# Substitutions in a nanobody against ribosomal protein uL24

The target was large ribosomal subunit protein uL24 from Sulfurovum sp.

Target sequence: MATKFKIKKGDQVMVIAGDDKGKTGEVLQVLPKKEAVIVAGCKMAKKAIKPSEQNKEGGFANAEMPIHISNVKKVEA

Starting nanobody, numbered sequentially along the chain: QLQLVESGGGLVQAGGSMRLSCAASRNIEDLRVGWHRQAPGKQRELVAKILSHYTDYADSVKGRFTISRDNTKNTVYLQMNSLKVEDTAVYYCAAIDHETMRSYWGQGTQVTVSS

A model of the two together, with the target as the first chain:
Amino acid sequence: MATKFKIKKGDQVMVIAGDDKGKTGEVLQVLPKKEAVIVAGCKMAKKAIKPSEQNKEGGFANAEMPIHISNVKKVEA
Amino acid sequence: QLQLVESGGGLVQAGGSMRLSCAASRNIEDLRVGWHRQAPGKQRELVAKILSHYTDYADSVKGRFTISRDNTKNTVYLQMNSLKVEDTAVYYCAAIDHETMRSYWGQGTQVTVSS
Repeated sequence: MATKFKIKKGDQVMVIAGDDKGKTGEVLQVLPKKEAVIVAGCKMAKKAIKPSEQNKEGGFANAEMPIHISNVKKVEA
Repeated sequence: QLQLVESGGGLVQAGGSMRLSCAASRNIEDLRVGWHRQAPGKQRELVAKILSHYTDYADSVKGRFTISRDNTKNTVYLQMNSLKVEDTAVYYCAAIDHETMRSYWGQGTQVTVSS
């Protein structure tokens, strides 16, 4: 049975795909148009992000990047 | 468009405290905001970040610096305690909008810690 599932800010989720598979974290932000979430400590941008003229410091250094909702699942605390 | 304006920098004695402010031109409660610093001859480094209630810090400032946000004032703060000469730098506020994947920077505020 397919279950409709809403992920909300504050939920605990597990990353179920990619380099962070198995990690859990709190949802810090929901991005509805991207069907994605920001999860604390997960999908961290690479440390060596090159700065550019549009992005002087590599402004995404140490930033959690969006994770598509199909790649996370809600977990019980 | 988002404009960020830093304030609160200046000269302080080692061991002292200082609070920086980053005033935004619009609501920022859904943005990731970070404080970066660049000392003379050094690369710019992230020292503190905040998204929602989640905060994190560079090891060099943990326990001494605190980032916080007041969404009613569209302002992010950096409280700096137990300042050291090596904290001398230009401090920049930066914000990330994850919806657009754009980053925004202020012009920076100088912090000088004298011994």

All the structures and binding outcomes here were computed rather than measured.

## Leu51 to Phe

We began in the binder's CDR2, where Leu51 rested against the target's Leu28 and Ile38. With Phe in place, the binder appeared in the prediction to underperform the running best, our starting design. The ring kept both contacts and reached target Gln29, but binder Asp30 lost its backbone hydrogen bond to that residue. The extra bulk may have nudged the interface apart.

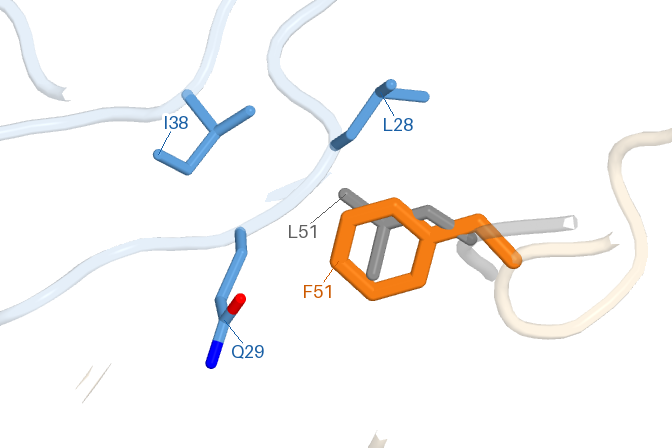
Leu51 (gray) to Phe (orange), with target Leu28, Gln29 and Ile38 in blue. These views use one predicted model apiece and draw its polar contacts as dashes; the text counts only contacts that most of the models share.

## Tyr54 to Glu

In the same loop, Tyr54 lay against target Leu28 and Ala40. The Glu variant was expected to bind far less tightly than the running best. It could not be placed reliably, but a charged carboxylate was probably a poor cover for those nonpolar side chains.

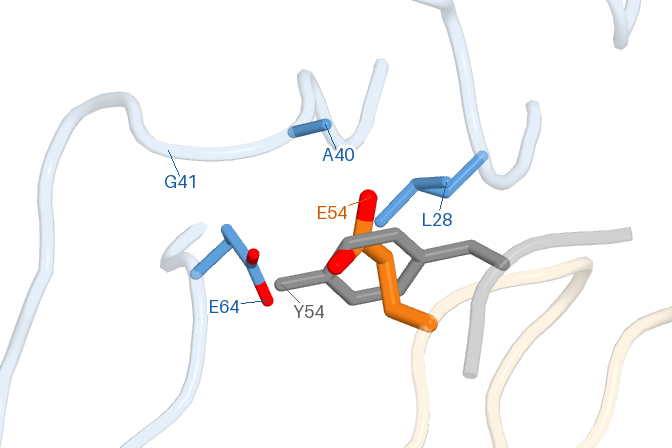
Tyr54 to Glu, with target Leu28, Ala40, Gly41 and Glu64.

## Met101 to Tyr

Over in CDR3, Met101 nestled among target Phe60, Met65 and Pro66. Tyr left the nanobody a far weaker binder in the prediction. No dependable arrangement emerged, though we could suspect that a rigid ring did not fit where flexible methionine had.

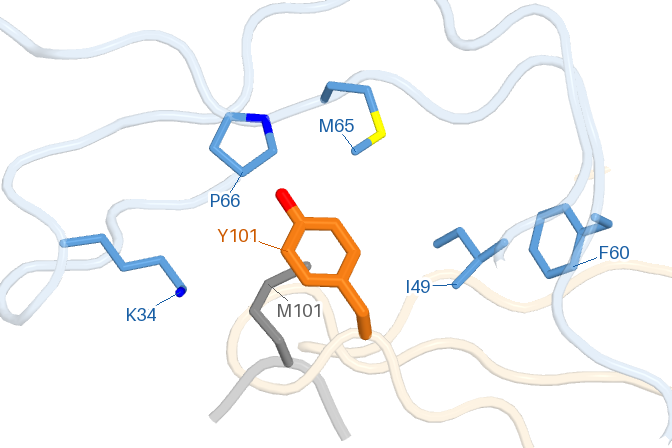
Met101 to Tyr, with target Ile49, Phe60, Met65 and Pro66.

## Met101 to Ile

What about Ile against those same three target residues? With it swapped in, the nanobody ended up a weaker predicted binder. Its placement was again uncertain. Isoleucine is hydrophobic but branched, so the site seemed to care about shape as well as greasiness.

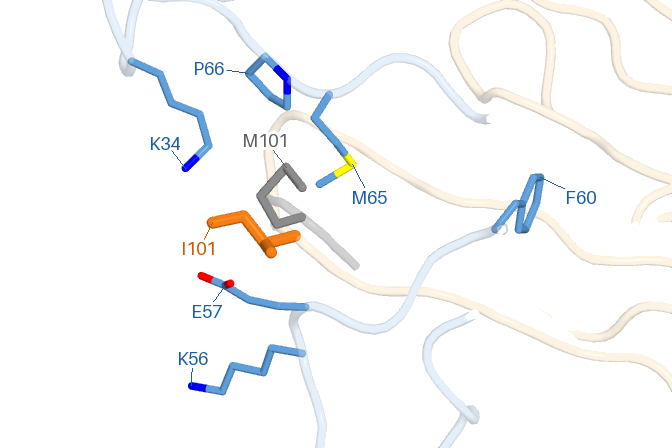
Met101 to Ile, with target Phe60, Met65 and Pro66.

## Leu51 to Val

This brought us back to binder Leu51, on target Leu28 and Ile38. The Val variant's affinity was estimated to be far lower than that of the running best. There was no trustworthy structure to inspect, but valine may have been too short. With Phe also worse, leucine looked well sized for this patch.

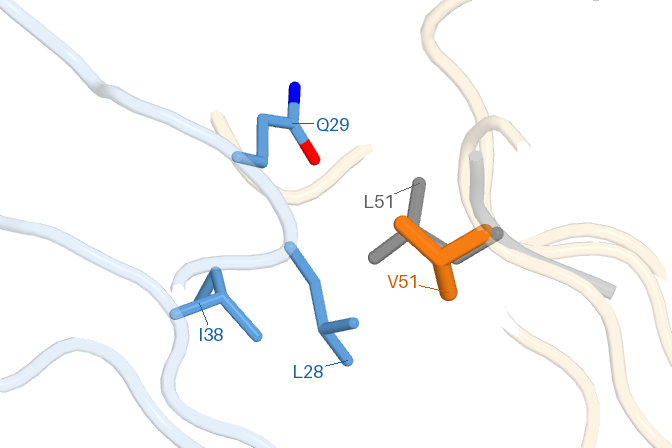
Leu51 to Val, with target Leu28, Gln29 and Ile38.

## Glu99 to Trp

Glu99, in CDR3, touched target Leu31 and hydrogen-bonded through its backbone to target Lys34. With Trp in place, the modelled binder appeared to match the running best. The indole leaned on target Lys33 and Lys34, and the backbone bond survived, so one contact had perhaps simply been traded for others. Glu99 stayed.

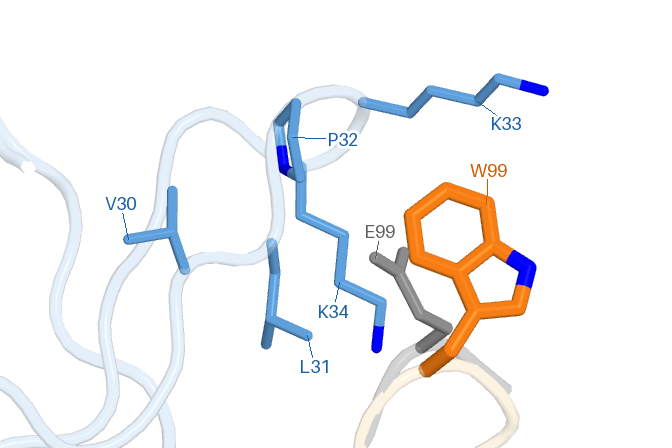
Glu99 to Trp, with target Leu31, Lys33 and Lys34.

## Glu99 to Tyr

Tyr then replaced the same glutamate beside target Leu31 and Lys34. This variant was expected to bind about as well as the running best. Its ring met target Leu31 and Lys33, and the backbone bond persisted, suggesting that the main chain mattered more here than the side chain. Again, Glu99 stayed.

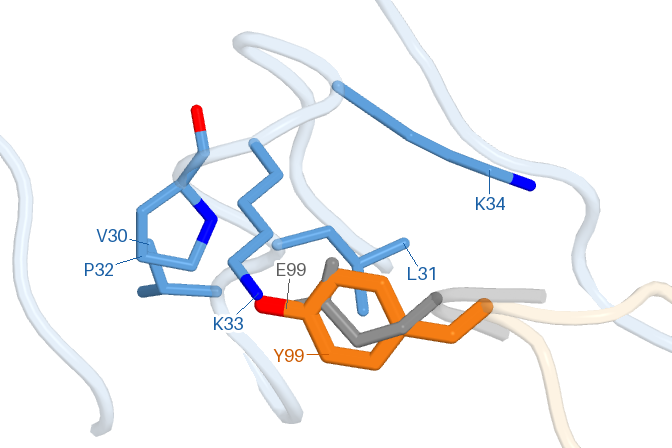
Glu99 to Tyr, with target Leu31, Lys33 and Lys34.

## Arg32 to Gln

In CDR1, Arg32 hydrogen-bonded to the backbone of target Ala61. Gln left the nanobody a stronger predicted binder, and this variant became the running best. The glutamine lay against target Phe60 and hydrogen-bonded to target Glu64, while binder His36 gained contacts with target Phe60 and Ala61. A smaller, neutral residue may have let this surface settle closer, even though binder Arg44 lost its salt bridge to target Glu57.

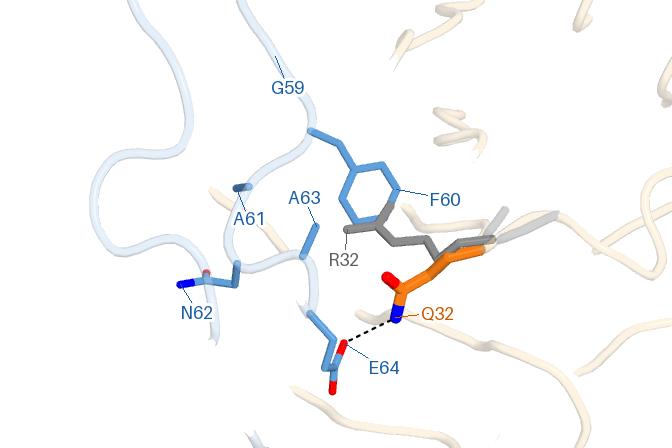
Arg32 to Gln, with target Phe60, Ala61 and Glu64.

## His98 to Trp

His98, in CDR3, touched target Leu31 and Ile38 and hydrogen-bonded to the backbone of target Glu64. With Trp swapped in, predicted binding ended up weaker. The indole kept those contacts and added target Ile49, Met65 and Pro66, but the backbone bonds from binder positions 98 and 99 to target Lys34 disappeared. Accommodating the double ring probably displaced the loop.

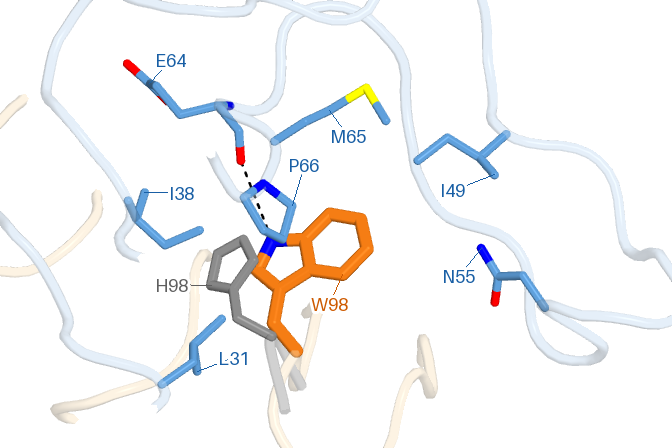
His98 to Trp, with target Leu31, Ile38, Ile49, Glu64, Met65 and Pro66.

## Lys49 to Gln

Binder Lys49, in CDR2, formed a salt bridge with target Glu64, touched Phe60 and bonded to the Asn62 backbone. The Gln variant's affinity was estimated to be lower than that of the running best. Of those contacts, only the Asn62 bond remained, which suggested that the positive charge had been useful.

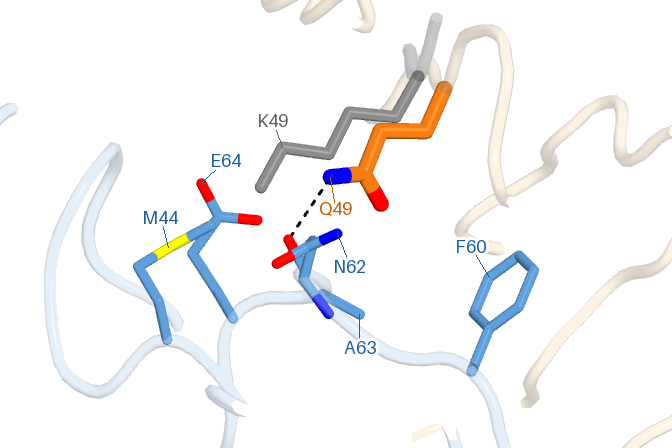
Lys49 to Gln, with target Phe60, Asn62 and Glu64.

## Arg102 to Glu

Arg102, in CDR3, had no lasting contact with the target. With Glu in place, the binder appeared to match the running best in computed affinity. The glutamate touched target Ser52, but charge here seemed to matter little, and Arg102 was retained.

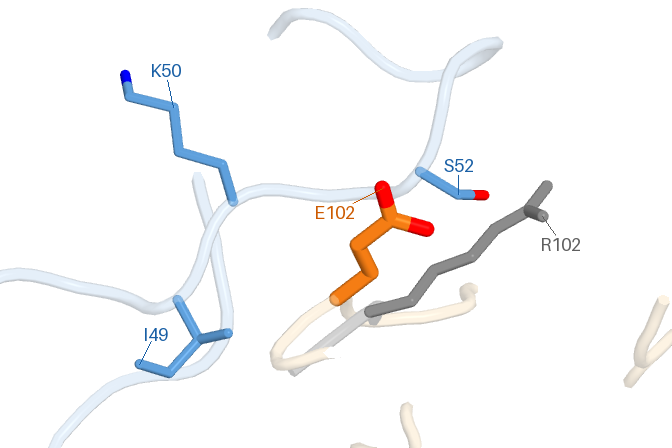
Arg102 to Glu, with target Ile49, Lys50 and Ser52.

## Gln32 to Met

Recall that binder Gln32 touched target Phe60 and hydrogen-bonded to Glu64. The Met variant was expected to bind about as well as the running best. Methionine lay against target Phe60 and Ala63 without that bond, so the earlier gain plausibly came from replacing arginine with a neutral residue that could meet Phe60. Gln32 stayed.

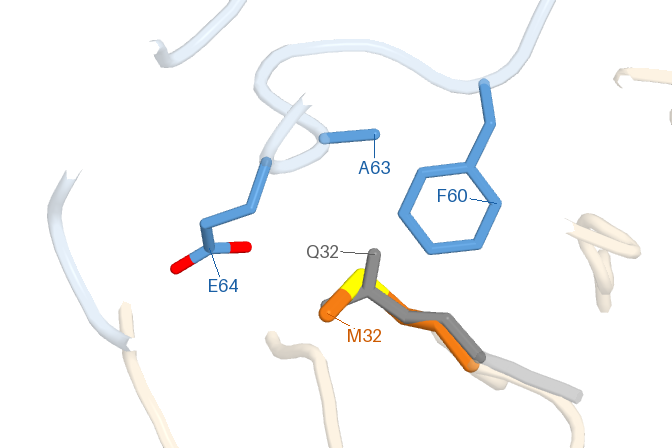
Gln32 to Met, with target Phe60, Ala63 and Glu64.

## Gly34 to Tyr

Gly34, in CDR1, only grazed target Phe60. Tyr left the nanobody a weaker predicted binder. The ring found target Asn62 and Ala63, but the binder shifted, separating its Gln32 from target Phe60 and breaking hydrogen bonds made by its His36 and Arg44. Glycine had probably been leaving room for the target.

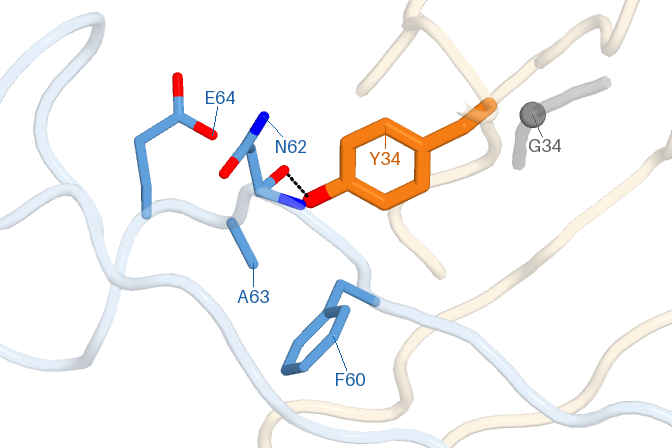
Gly34 to Tyr, with target Phe60, Asn62, Ala63 and Glu64.

## Thr100 to Glu

Thr100, in CDR3, had no consistent partner on the target. With Glu swapped in, predicted binding ended up stronger, and the substitution was carried forward. Glu100 had no regular partner either, and contacts elsewhere were both gained and lost, so they did not explain the result. Longer-range attraction to this lysine-rich target was one possibility.

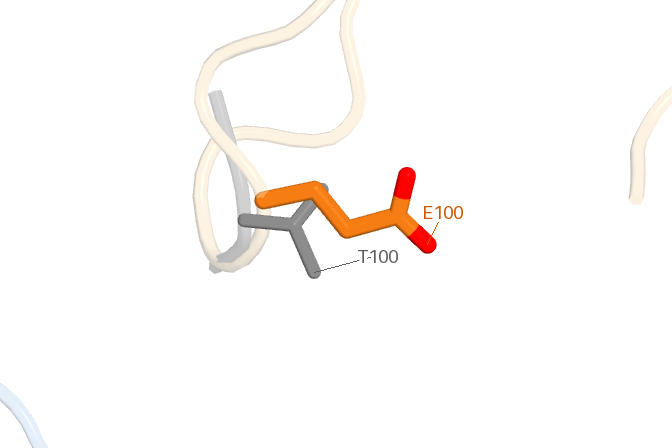
Thr100 to Glu, with no target residue near enough to be drawn.

## His98 to Tyr

Binder His98 now sat against target Leu31, Ile38 and Pro66, hydrogen-bonding to Gln29 and the Glu64 backbone. The Tyr variant's affinity was estimated to be higher than that of the running best, which it replaced. Tyrosine gave up the Gln29 bond, kept the rest and also pressed against target Glu64. Its single ring may have filled the site better than histidine without tryptophan's bulk.

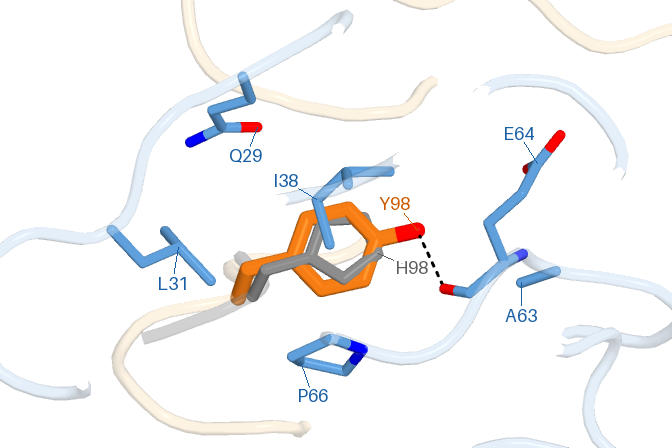
His98 to Tyr, with target Gln29, Leu31, Ile38, Glu64 and Pro66.

## Tyr98 to Leu

That tyrosine spanned target Leu31, Ile38, Glu64 and Pro66. With Leu in place, the modelled binder appeared to fall far short of the running best. Leucine reached only target Ile38, and the bond to the Glu64 backbone was gone. The site apparently preferred a flat ring that could also donate a hydrogen bond.

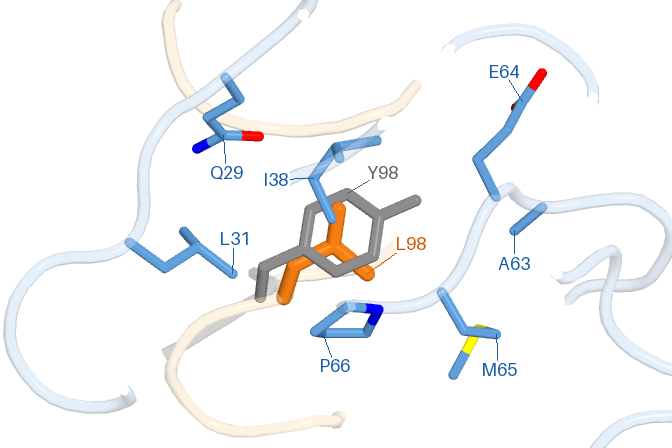
Tyr98 to Leu, with target Leu31, Ile38, Glu64 and Pro66.

## Ser103 to Phe

Ser103, in CDR3, hydrogen-bonded through its side chain to the backbone of target Ile49 and Lys50, and through its main chain to that of target Lys50 and Ser52. The Phe variant was expected to bind far less tightly than the running best. The ring lay on target Gly58 and Gly59 instead, probably poor compensation for the lost hydrogen bonds.

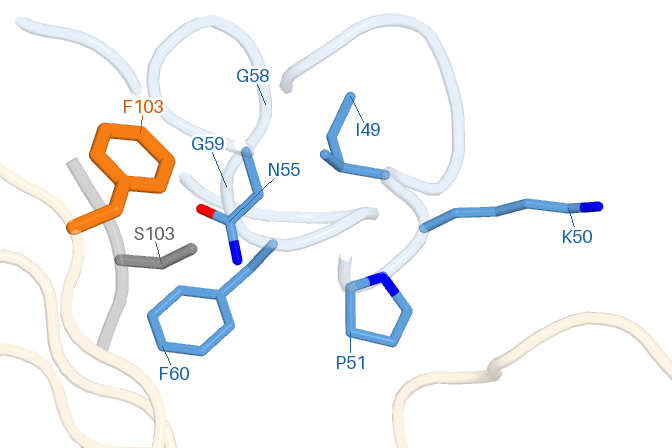
Ser103 to Phe, with target Ile49, Lys50, Gly58 and Gly59.

## Arg32 to Gln, His98 to Tyr and Thr100 to Glu together

The best design carried these three substitutions. It was predicted to bind far better than the starting nanobody, with a confidently modelled interface.

Final sequence: QLQLVESGGGLVQAGGSMRLSCAASRNIEDLQVGWHRQAPGKQRELVAKILSHYTDYADSVKGRFTISRDNTKNTVYLQMNSLKVEDTAVYYCAAIDYEEMRSYWGQGTQVTVSS

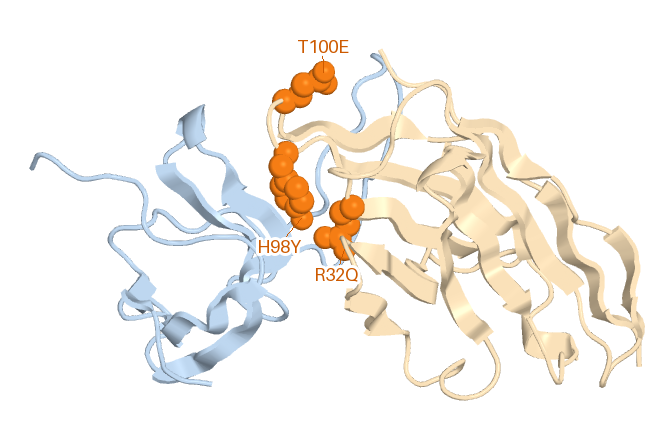
The final complex, with the target pale blue, the binder pale orange and its Gln32, Tyr98 and Glu100 side chains as orange spheres.

So what did this target want? The predictions favored closely fitted cover for its nonpolar patches: binder Leu51 and Tyr54 around target Leu28, binder Tyr98 over target Leu31, Ile38 and Pro66, and flexible binder Met101 beside target Met65. Around target Phe60, they favored neutral Gln or Met at binder position 32 and the space left by binder Gly34.

Among polar residues, they favored binder Lys49 opposite target Glu64, the small hydroxyl of binder Ser103 against the target's backbone and, for unclear reasons, Glu at binder position 100. Binder positions 99 and 102 tolerated the substitutions tried.

On the binder, the predictions argued against bulky rings at 34, 51, 101 and 103, a shorter side chain at 51, an acid at 54, branching at 101, losing the charge at 49, and either Trp or Leu at 98.